Mutating a minibinder against Bombyx CD209 antigen-like protein

Target sequence: MLFTTKMRLLAISFFFIAIAYVQSQPTDGYVLEKDVGIAYKLVYQAQNWTKAKEYCEQEGAKLAVPKSEEEFASIQKLVRHMHFPSVVNAEIKLIAWLGINNLENYKVWKNIDGQNIEDTGFHTWTGQDNGRGYSDDPAEPHCAGIDAINPGLRDWWCHRRQPYVCQKTVNSV

Starting binder sequence: MSEEEKKELAKKIIKKVEEKFEEYEPDEETEERVRENAIQLILYYFMRPKPFLVEDLQQIVNNVIKYYLEN

In silico complex, binder last:
Amino acid sequence: MLFTTKMRLLAISFFFIAIAYVQSQPTDGYVLEKDVGIAYKLVYQAQNWTKAKEYCEQEGAKLAVPKSEEEFASIQKLVRHMHFPSVVNAEIKLIAWLGINNLENYKVWKNIDGQNIEDTGFHTWTGQDNGRGYSDDPAEPHCAGIDAINPGLRDWWCHRRQPYVCQKTVNSV
Amino acid sequence: MSEEEKKELAKKIIKKVEEKFEEYEPDEETEERVRENAIQLILYYFMRPKPFLVEDLQQIVNNVIKYYLEN
């Protein structure tokens, strides 16, 4: 008998501990914001705006779209905890992409749900000039994101790779 | 603004941030957050095609200082 019964029971115990540990691991990195009923994820692999949108959709989510002050604050809370050294493939790490651009019409900022943001509960821009309404030049930024501290949206070039925020609605349980 | 003027402005802003670290003595993680946010704000404003007032950039960096160090 090469092993004692005690050694066999220990091996079985470690196996079940490993299974329980694997089953309890976070599944996808989304953080539920209970007050708004939305789960958000900050993605550190920087992408241009179009790819960020596509990649959120590939995992059953969408680029985050704040439609209220509470939703904006929830997203900003997540971005506030961003670990800058973990962001890869970005020259500028300030901005995380949101699902807002004016590419269809430079005078009208829309979210990816097709709404003019002026018709939603949140459409504040950071800075003194408010940022909007002056993006009718193709050489100017036409996508929007969020930084950790300052209230409101920031415009940025859609082709720039940025970290980004995905959201999904928690419908079950 | 010339590249030399940008360098001098960036040095001035970062020097102020470091002085606030001496005043408030935050932990290393908080220092890293404040410093990196300030650097990222400076880079954002320098790369954006719109002109900006130096005072506006300084105020926005001060908001970072207030949030992390004074609260």

All structures and changes in binding described here are computed predictions, not measurements.

The first candidate carries Ile60Pro in the binder's third helix, where isoleucine rests against target Asn150. The mutation is computed to be strongly favorable, and this candidate becomes the reference. Proline only grazes target Asn150 and Arg154, so added contact hardly explains the gain. Removing bulk, or reshaping the helix locally, may let the binder seat better.

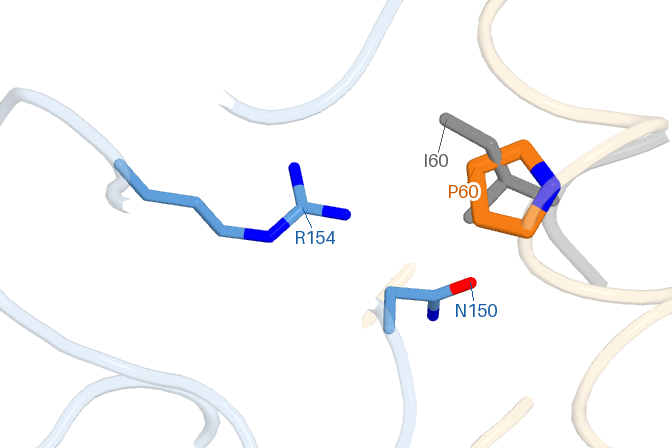
Ile60Pro beside target Asn150 and Arg154, with the old side chain in gray, the new one in orange and target residues in blue. Dashes in these pictures mark polar contacts in a single prediction; a bond that most other predictions lack is treated as absent in the text.

Glu36Leu replaces a second-helix glutamate that lies against target Phe84. Predicted binding is essentially unchanged, and the reference stays. Leucine keeps that contact and also reaches target Pro85, but the extra hydrophobic contact seems to buy little.

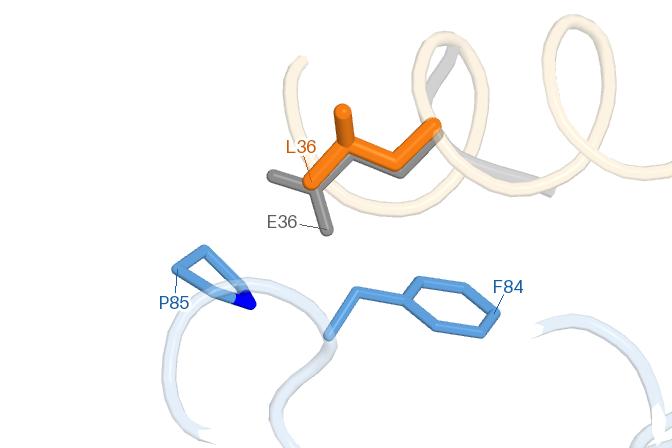
Glu36Leu with target Phe84 and Pro85.

Next, Glu36Ser, Leu41Phe and Asp56Val come together. The original residues meet target Phe84, Leu94 and, faintly, Gln128, respectively. The combination is computed to be very unfavorable and is dropped. Ser36 still touches Phe84, Phe41 extends beyond Leu94 to target Asp147 and Arg154, and Val56 has no lasting partner. An aromatic ring may crowd that polar patch, though no single mutation can be blamed.

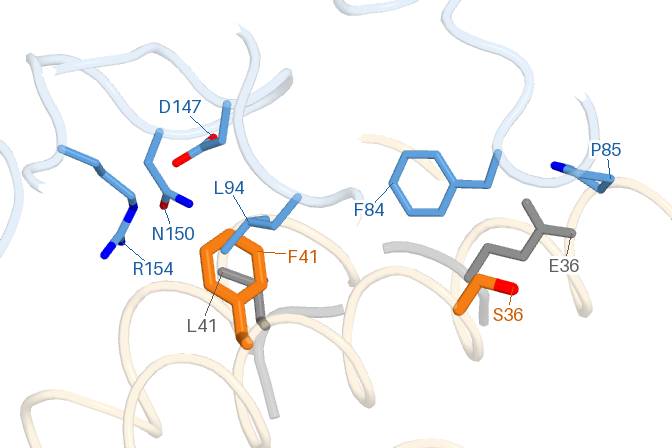
Leu41Phe and Glu36Ser with target Phe84, Leu94, Asp147 and Arg154.

Another candidate combines Met47Asn, Leu53Asn and Pro60Leu. Met47 lies against target Ile92 and Trp156, Leu53 has no regular partner, and Pro60 skims target Asn150 and Arg154. The computed effect is unfavorable, so the reference holds. Asn47 loses Trp156, Asn53 brushes target Asp129, and Leu60 leans on Asn150 as isoleucine did. Lost hydrophobic cover and restored bulk at position 60 are both plausible costs.

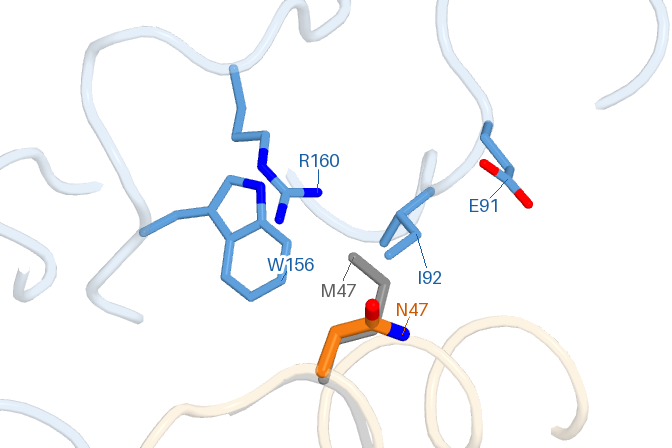
Met47Asn with target Ile92 and Trp156.

Tyr45His alters a second-helix residue that touches and hydrogen-bonds to target Arg154. This is computed to be neutral and is not kept. Histidine scarcely reaches the arginine, suggesting that the hydrogen bond is dispensable.

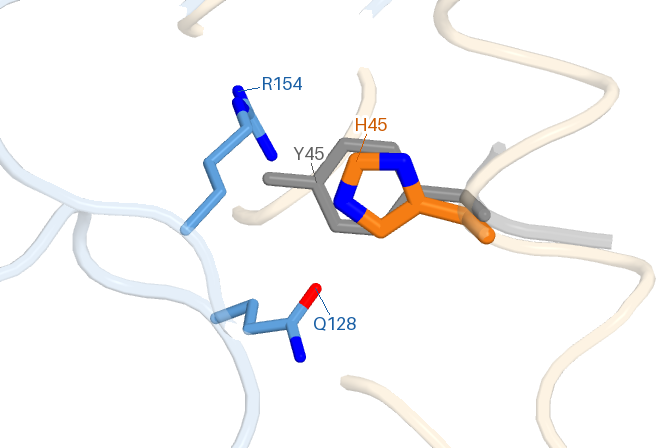
Tyr45His with target Gln128 and Arg154.

Its neighbor is mutated in Tyr44Ile. This tyrosine nestles among target Leu94, Ile95, Arg154 and Trp156 and hydrogen-bonds to the backbone of target Asp155. Here the prediction is strongly unfavorable, and tyrosine stays. Isoleucine touches the same pocket walls, plus target Ile92, but cannot make the hydrogen bond. The pocket probably wants a long, flat ring with a polar tip.

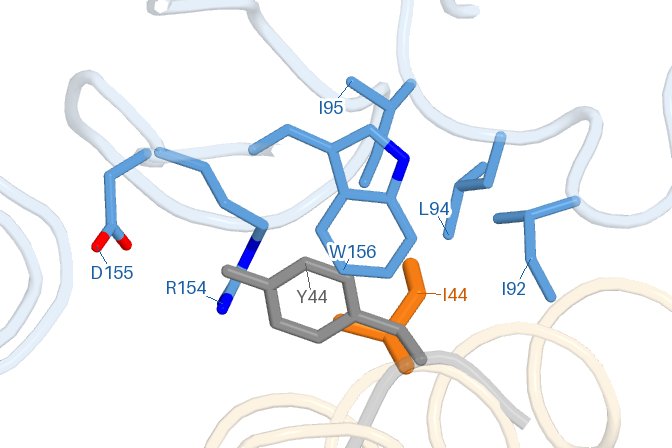
Tyr44Ile among target Ile92, Leu94, Ile95, Arg154, Asp155 and Trp156.

Leu41Tyr, Met47Ser and Pro49Asp change the residues covering target Leu94, Ile92 and Trp156, and Pro141 and Trp157, respectively. Together they are computed to be unfavorable, and none is retained. Tyr41 gains hydrogen bonds to target Asp147 and Asn150, but Ser47 and Asp49 keep only glancing contacts, and binder Leu43 leaves target Ile92. The lost nonpolar contact may outweigh the new bonds.

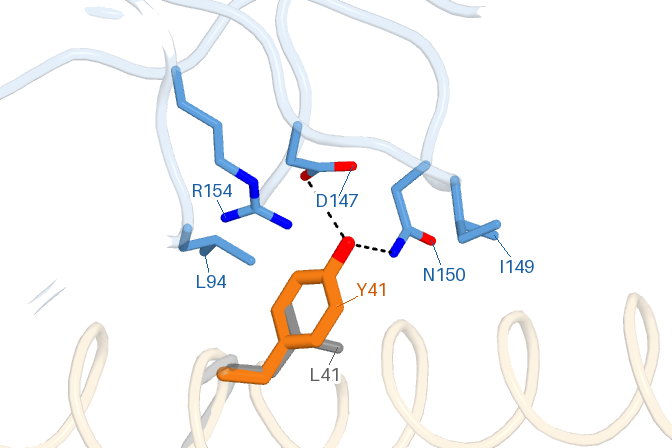
Leu41Tyr with target Leu94, Asp147 and Asn150.

Leu41Phe returns, now with Arg48Leu and Leu53Ser. Leu41 touches target Leu94, while in the following loop Arg48 forms a salt bridge with target Asp155 and Leu53 has no lasting contact. A large unfavorable change is computed, leaving the reference in place. Phe41 keeps Leu94 and Ser53 finds no partner, but Leu48 gives up the salt bridge, and binder Tyr44 loses its bond to the Asp155 backbone. Leaving Asp155 unpaired could be costly, although the phenylalanine may also contribute.

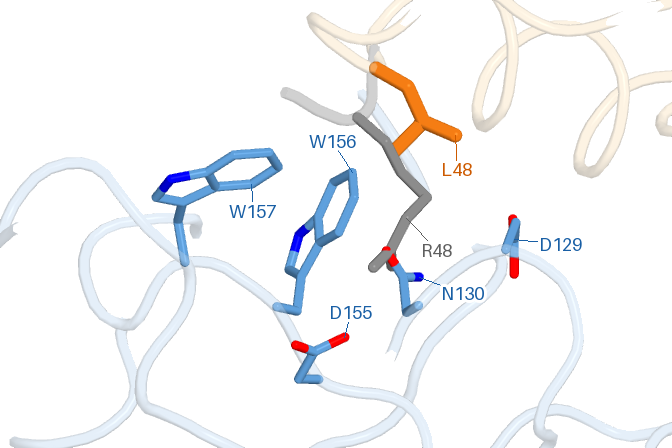
Arg48Leu with target Asp129, Asn130, Asp155 and Trp156.

The next candidate has Leu41Asn, Tyr44Glu and Asp56Asn, at the contact with target Leu94, in the pocket by target Trp156, and at the fringe of target Gln128. This set is computed to be highly unfavorable and is discarded. Asn41 stays by Leu94 and Asn56 is unengaged. Glu44 forms a salt bridge with target Arg154 but loses target Ile95 and the Asp155 backbone bond. A charge is probably a poor substitute for the ring, though the other mutations cloud the comparison.

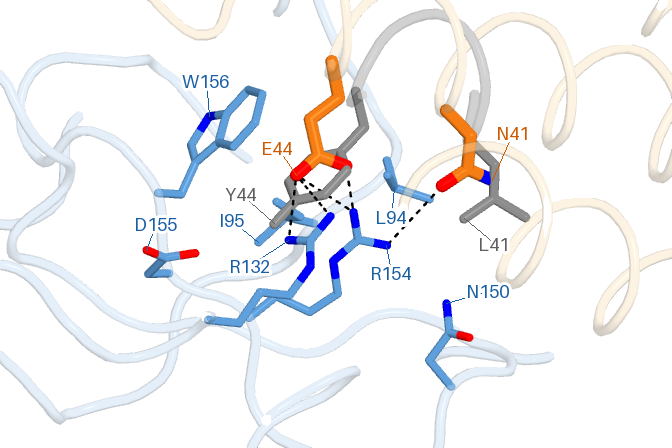
Tyr44Glu and Leu41Asn with target Leu94, Ile95, Arg154, Asp155 and Trp156.

Asn37Gln, Ile42Met and Pro60Ser follow. Asn37 touches target Phe84, Ile42 makes no regular target contact, and Pro60 lightly meets target Asn150 and Arg154. The trio is computed to be favorable and becomes the reference, with all its mutations carried forward. Gln37 and Met42 behave like their predecessors, whereas Ser60 hydrogen-bonds to Arg154 and makes a backbone hydrogen bond with Asn150. Binder Asp56 also settles against target Gly127 and Gln128, bonding to the latter's backbone. A small polar residue at position 60 is the likeliest explanation, but it is not tested alone.

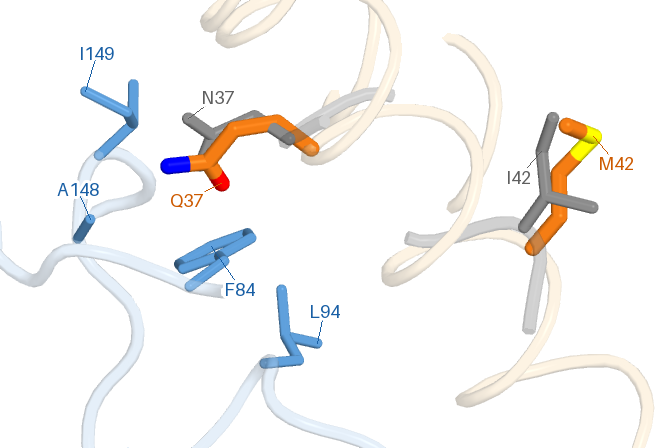
Asn37Gln and Ile42Met with target Phe84, Leu94, Ala148 and Ile149.

Arg33Lys, Leu43Glu and Arg48Tyr are then combined. Arg33 bonds to the backbone of target Arg80 and Met82, Leu43 touches target Ile92, and Arg48 pairs with target Asp155 while sitting near the like charge of target Arg132. The computed result is about even, so the reference is unchanged. Lys33 disengages, Glu43 still meets Ile92, and Tyr48 lies against Asp155 and hydrogen-bonds to it. A neutral donor may suffice there, perhaps because it also avoids repulsion from Arg132.

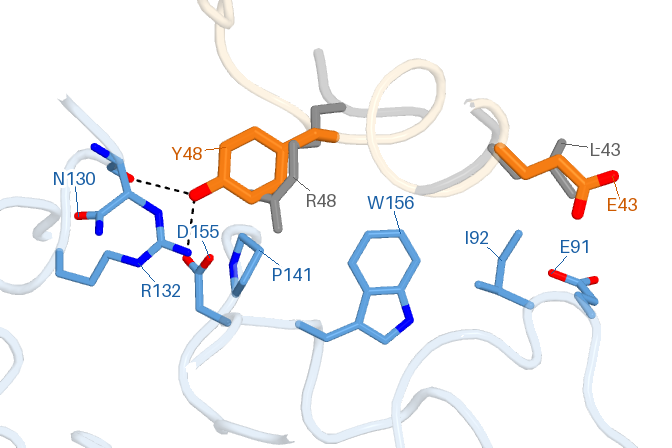
Arg48Tyr and Leu43Glu with target Ile92, Arg132 and Asp155.

Lys50Glu reverses the charge of a loop residue that forms salt bridges with target Asp137 and Glu140. The swap is computed to make no real difference and is not adopted. Glutamate loses these contacts, so the bridges seem worth little, perhaps because water competes for them.

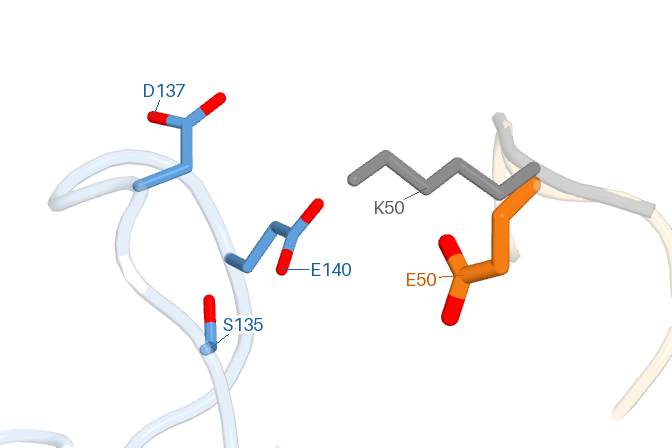
Lys50Glu with target Ser135, Asp137 and Glu140.

Arg33Pro replaces the second-helix side chain that bonds to the backbone of target Arg80 and Met82. Again the prediction is neutral, and the reference stands. Proline makes no lasting target contact, which, as with lysine, suggests that these bonds are optional.

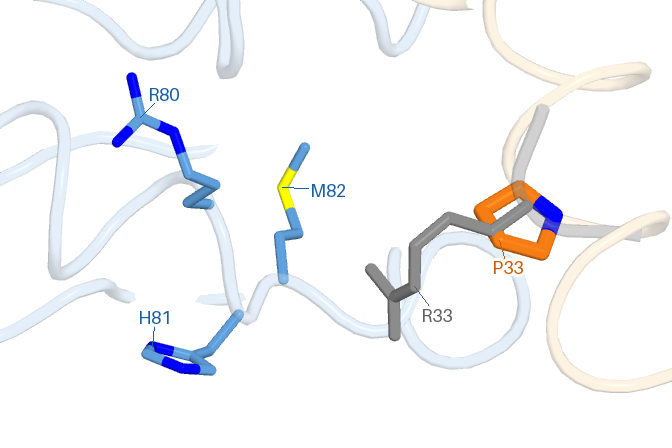
Arg33Pro with target Arg80, His81 and Met82.

Phe52Glu, Asp56Glu and Tyr68Asp make up another candidate. Phe52 has no regular target partner, Asp56 sits against target Gly127 and Gln128, and Tyr68 covers target Ile149. The set is computed to be markedly unfavorable and is rejected. Glu52 remains unengaged, Glu56 keeps Gly127 but loses Gln128, and Asp68 hardly reaches Ile149. Uncovering Ile149, losing the Gln128 backbone bond and adding negative charge could each contribute.

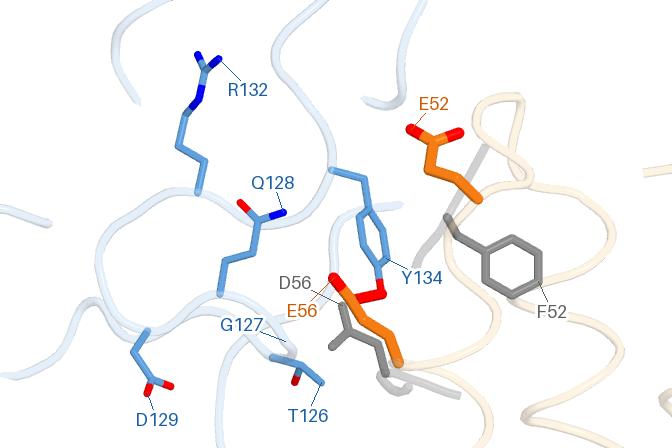
Asp56Glu and Phe52Glu with target Gly127, Gln128 and Asp129.

Phe21Val lies in the first helix, where phenylalanine has no sustained contact with the target. Computed binding holds level, and the mutation is left out. Valine is likewise out of contact, which probably explains the indifference.

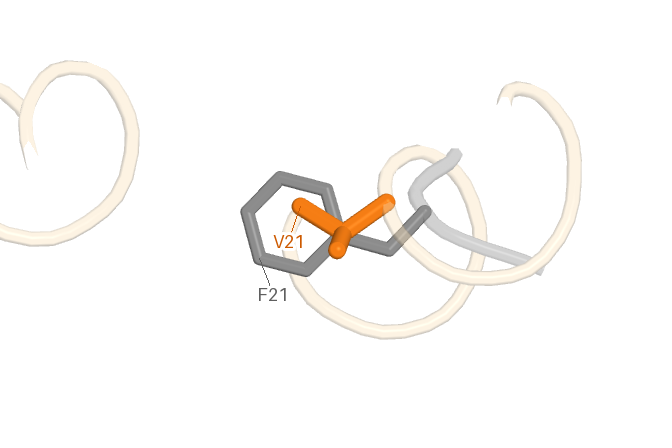
Phe21Val, with no target residue close enough to be drawn.

Tyr68Phe removes the hydroxyl from the third-helix ring resting on target Ile149. The change is computed to be neither favorable nor unfavorable, so tyrosine remains. Phenylalanine preserves the contact, implying that the ring does whatever work is needed here.

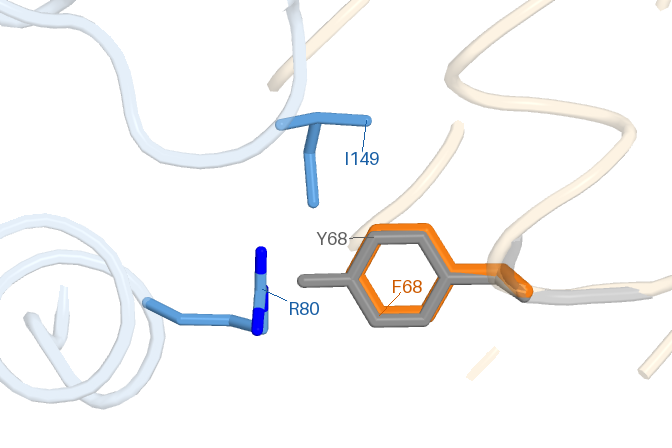
Tyr68Phe with target Arg80 and Ile149.

Tyr44Met revisits the pocket of target Ile92, Leu94, Ile95, Arg154 and Trp156, where tyrosine now bonds to both the backbone and side chain of target Asp155. Methionine is computed to be unfavorable and is not kept. It touches the same walls but loses the hydrogen bonds. As with isoleucine, hydrophobic contact alone seems insufficient, although ring shape and hydroxyl are never tested separately.

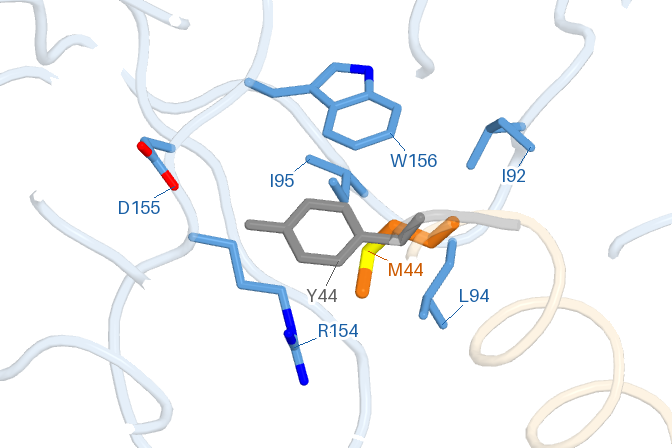
Tyr44Met among target Ile92, Leu94, Ile95, Arg154, Asp155 and Trp156.

The best design overall differs from the start by Asn37Gln, Ile42Met and Ile60Ser. Its interface is confidently modelled, and its predicted binding is much improved.

Final binder sequence: MSEEEKKELAKKIIKKVEEKFEEYEPDEETEERVREQAIQLMLYYFMRPKPFLVEDLQQSVNNVIKYYLEN

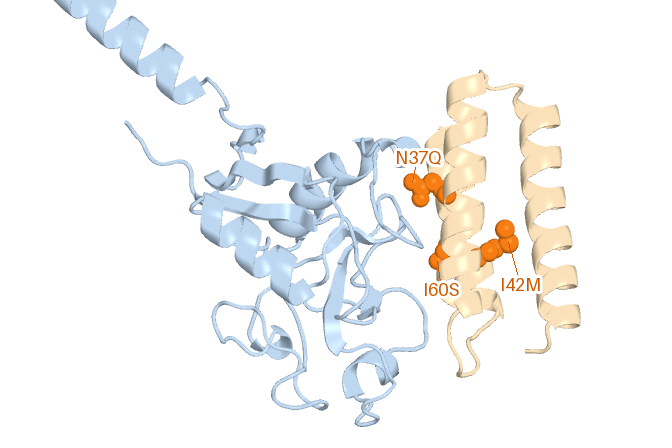
The final complex, with the target in pale blue, the binder in pale orange and side chains that differ from the start as orange spheres.

For this target, the predictions most clearly favor tyrosine at binder position 44, filling the pocket by target Leu94 and Trp156 and bonding to Asp155. They also favor a compact residue at 60, proline or serine, facing target Asn150 and Arg154. Combined mutations give weaker support for leucine at 41, nonpolar Met47 and Pro49 over the target's tryptophans, a donor to target Asp155 at 48, aspartate at 56 and an aromatic ring at 68 over target Ile149. Binder Gln40, which bonds to the backbone of target Lys93 and Leu94, is untested, as are binder Asn63, Val64 and Tyr67.

Binder positions 21, 33, 36, 45 and 50 tolerate the single mutations tried, even where hydrogen bonds or salt bridges disappear. The predictions argue against aliphatic replacements at 44 and a bulky aliphatic residue at 60 and, less certainly, against charge at 44 or 68, large rings at 41 and small polar residues at 47.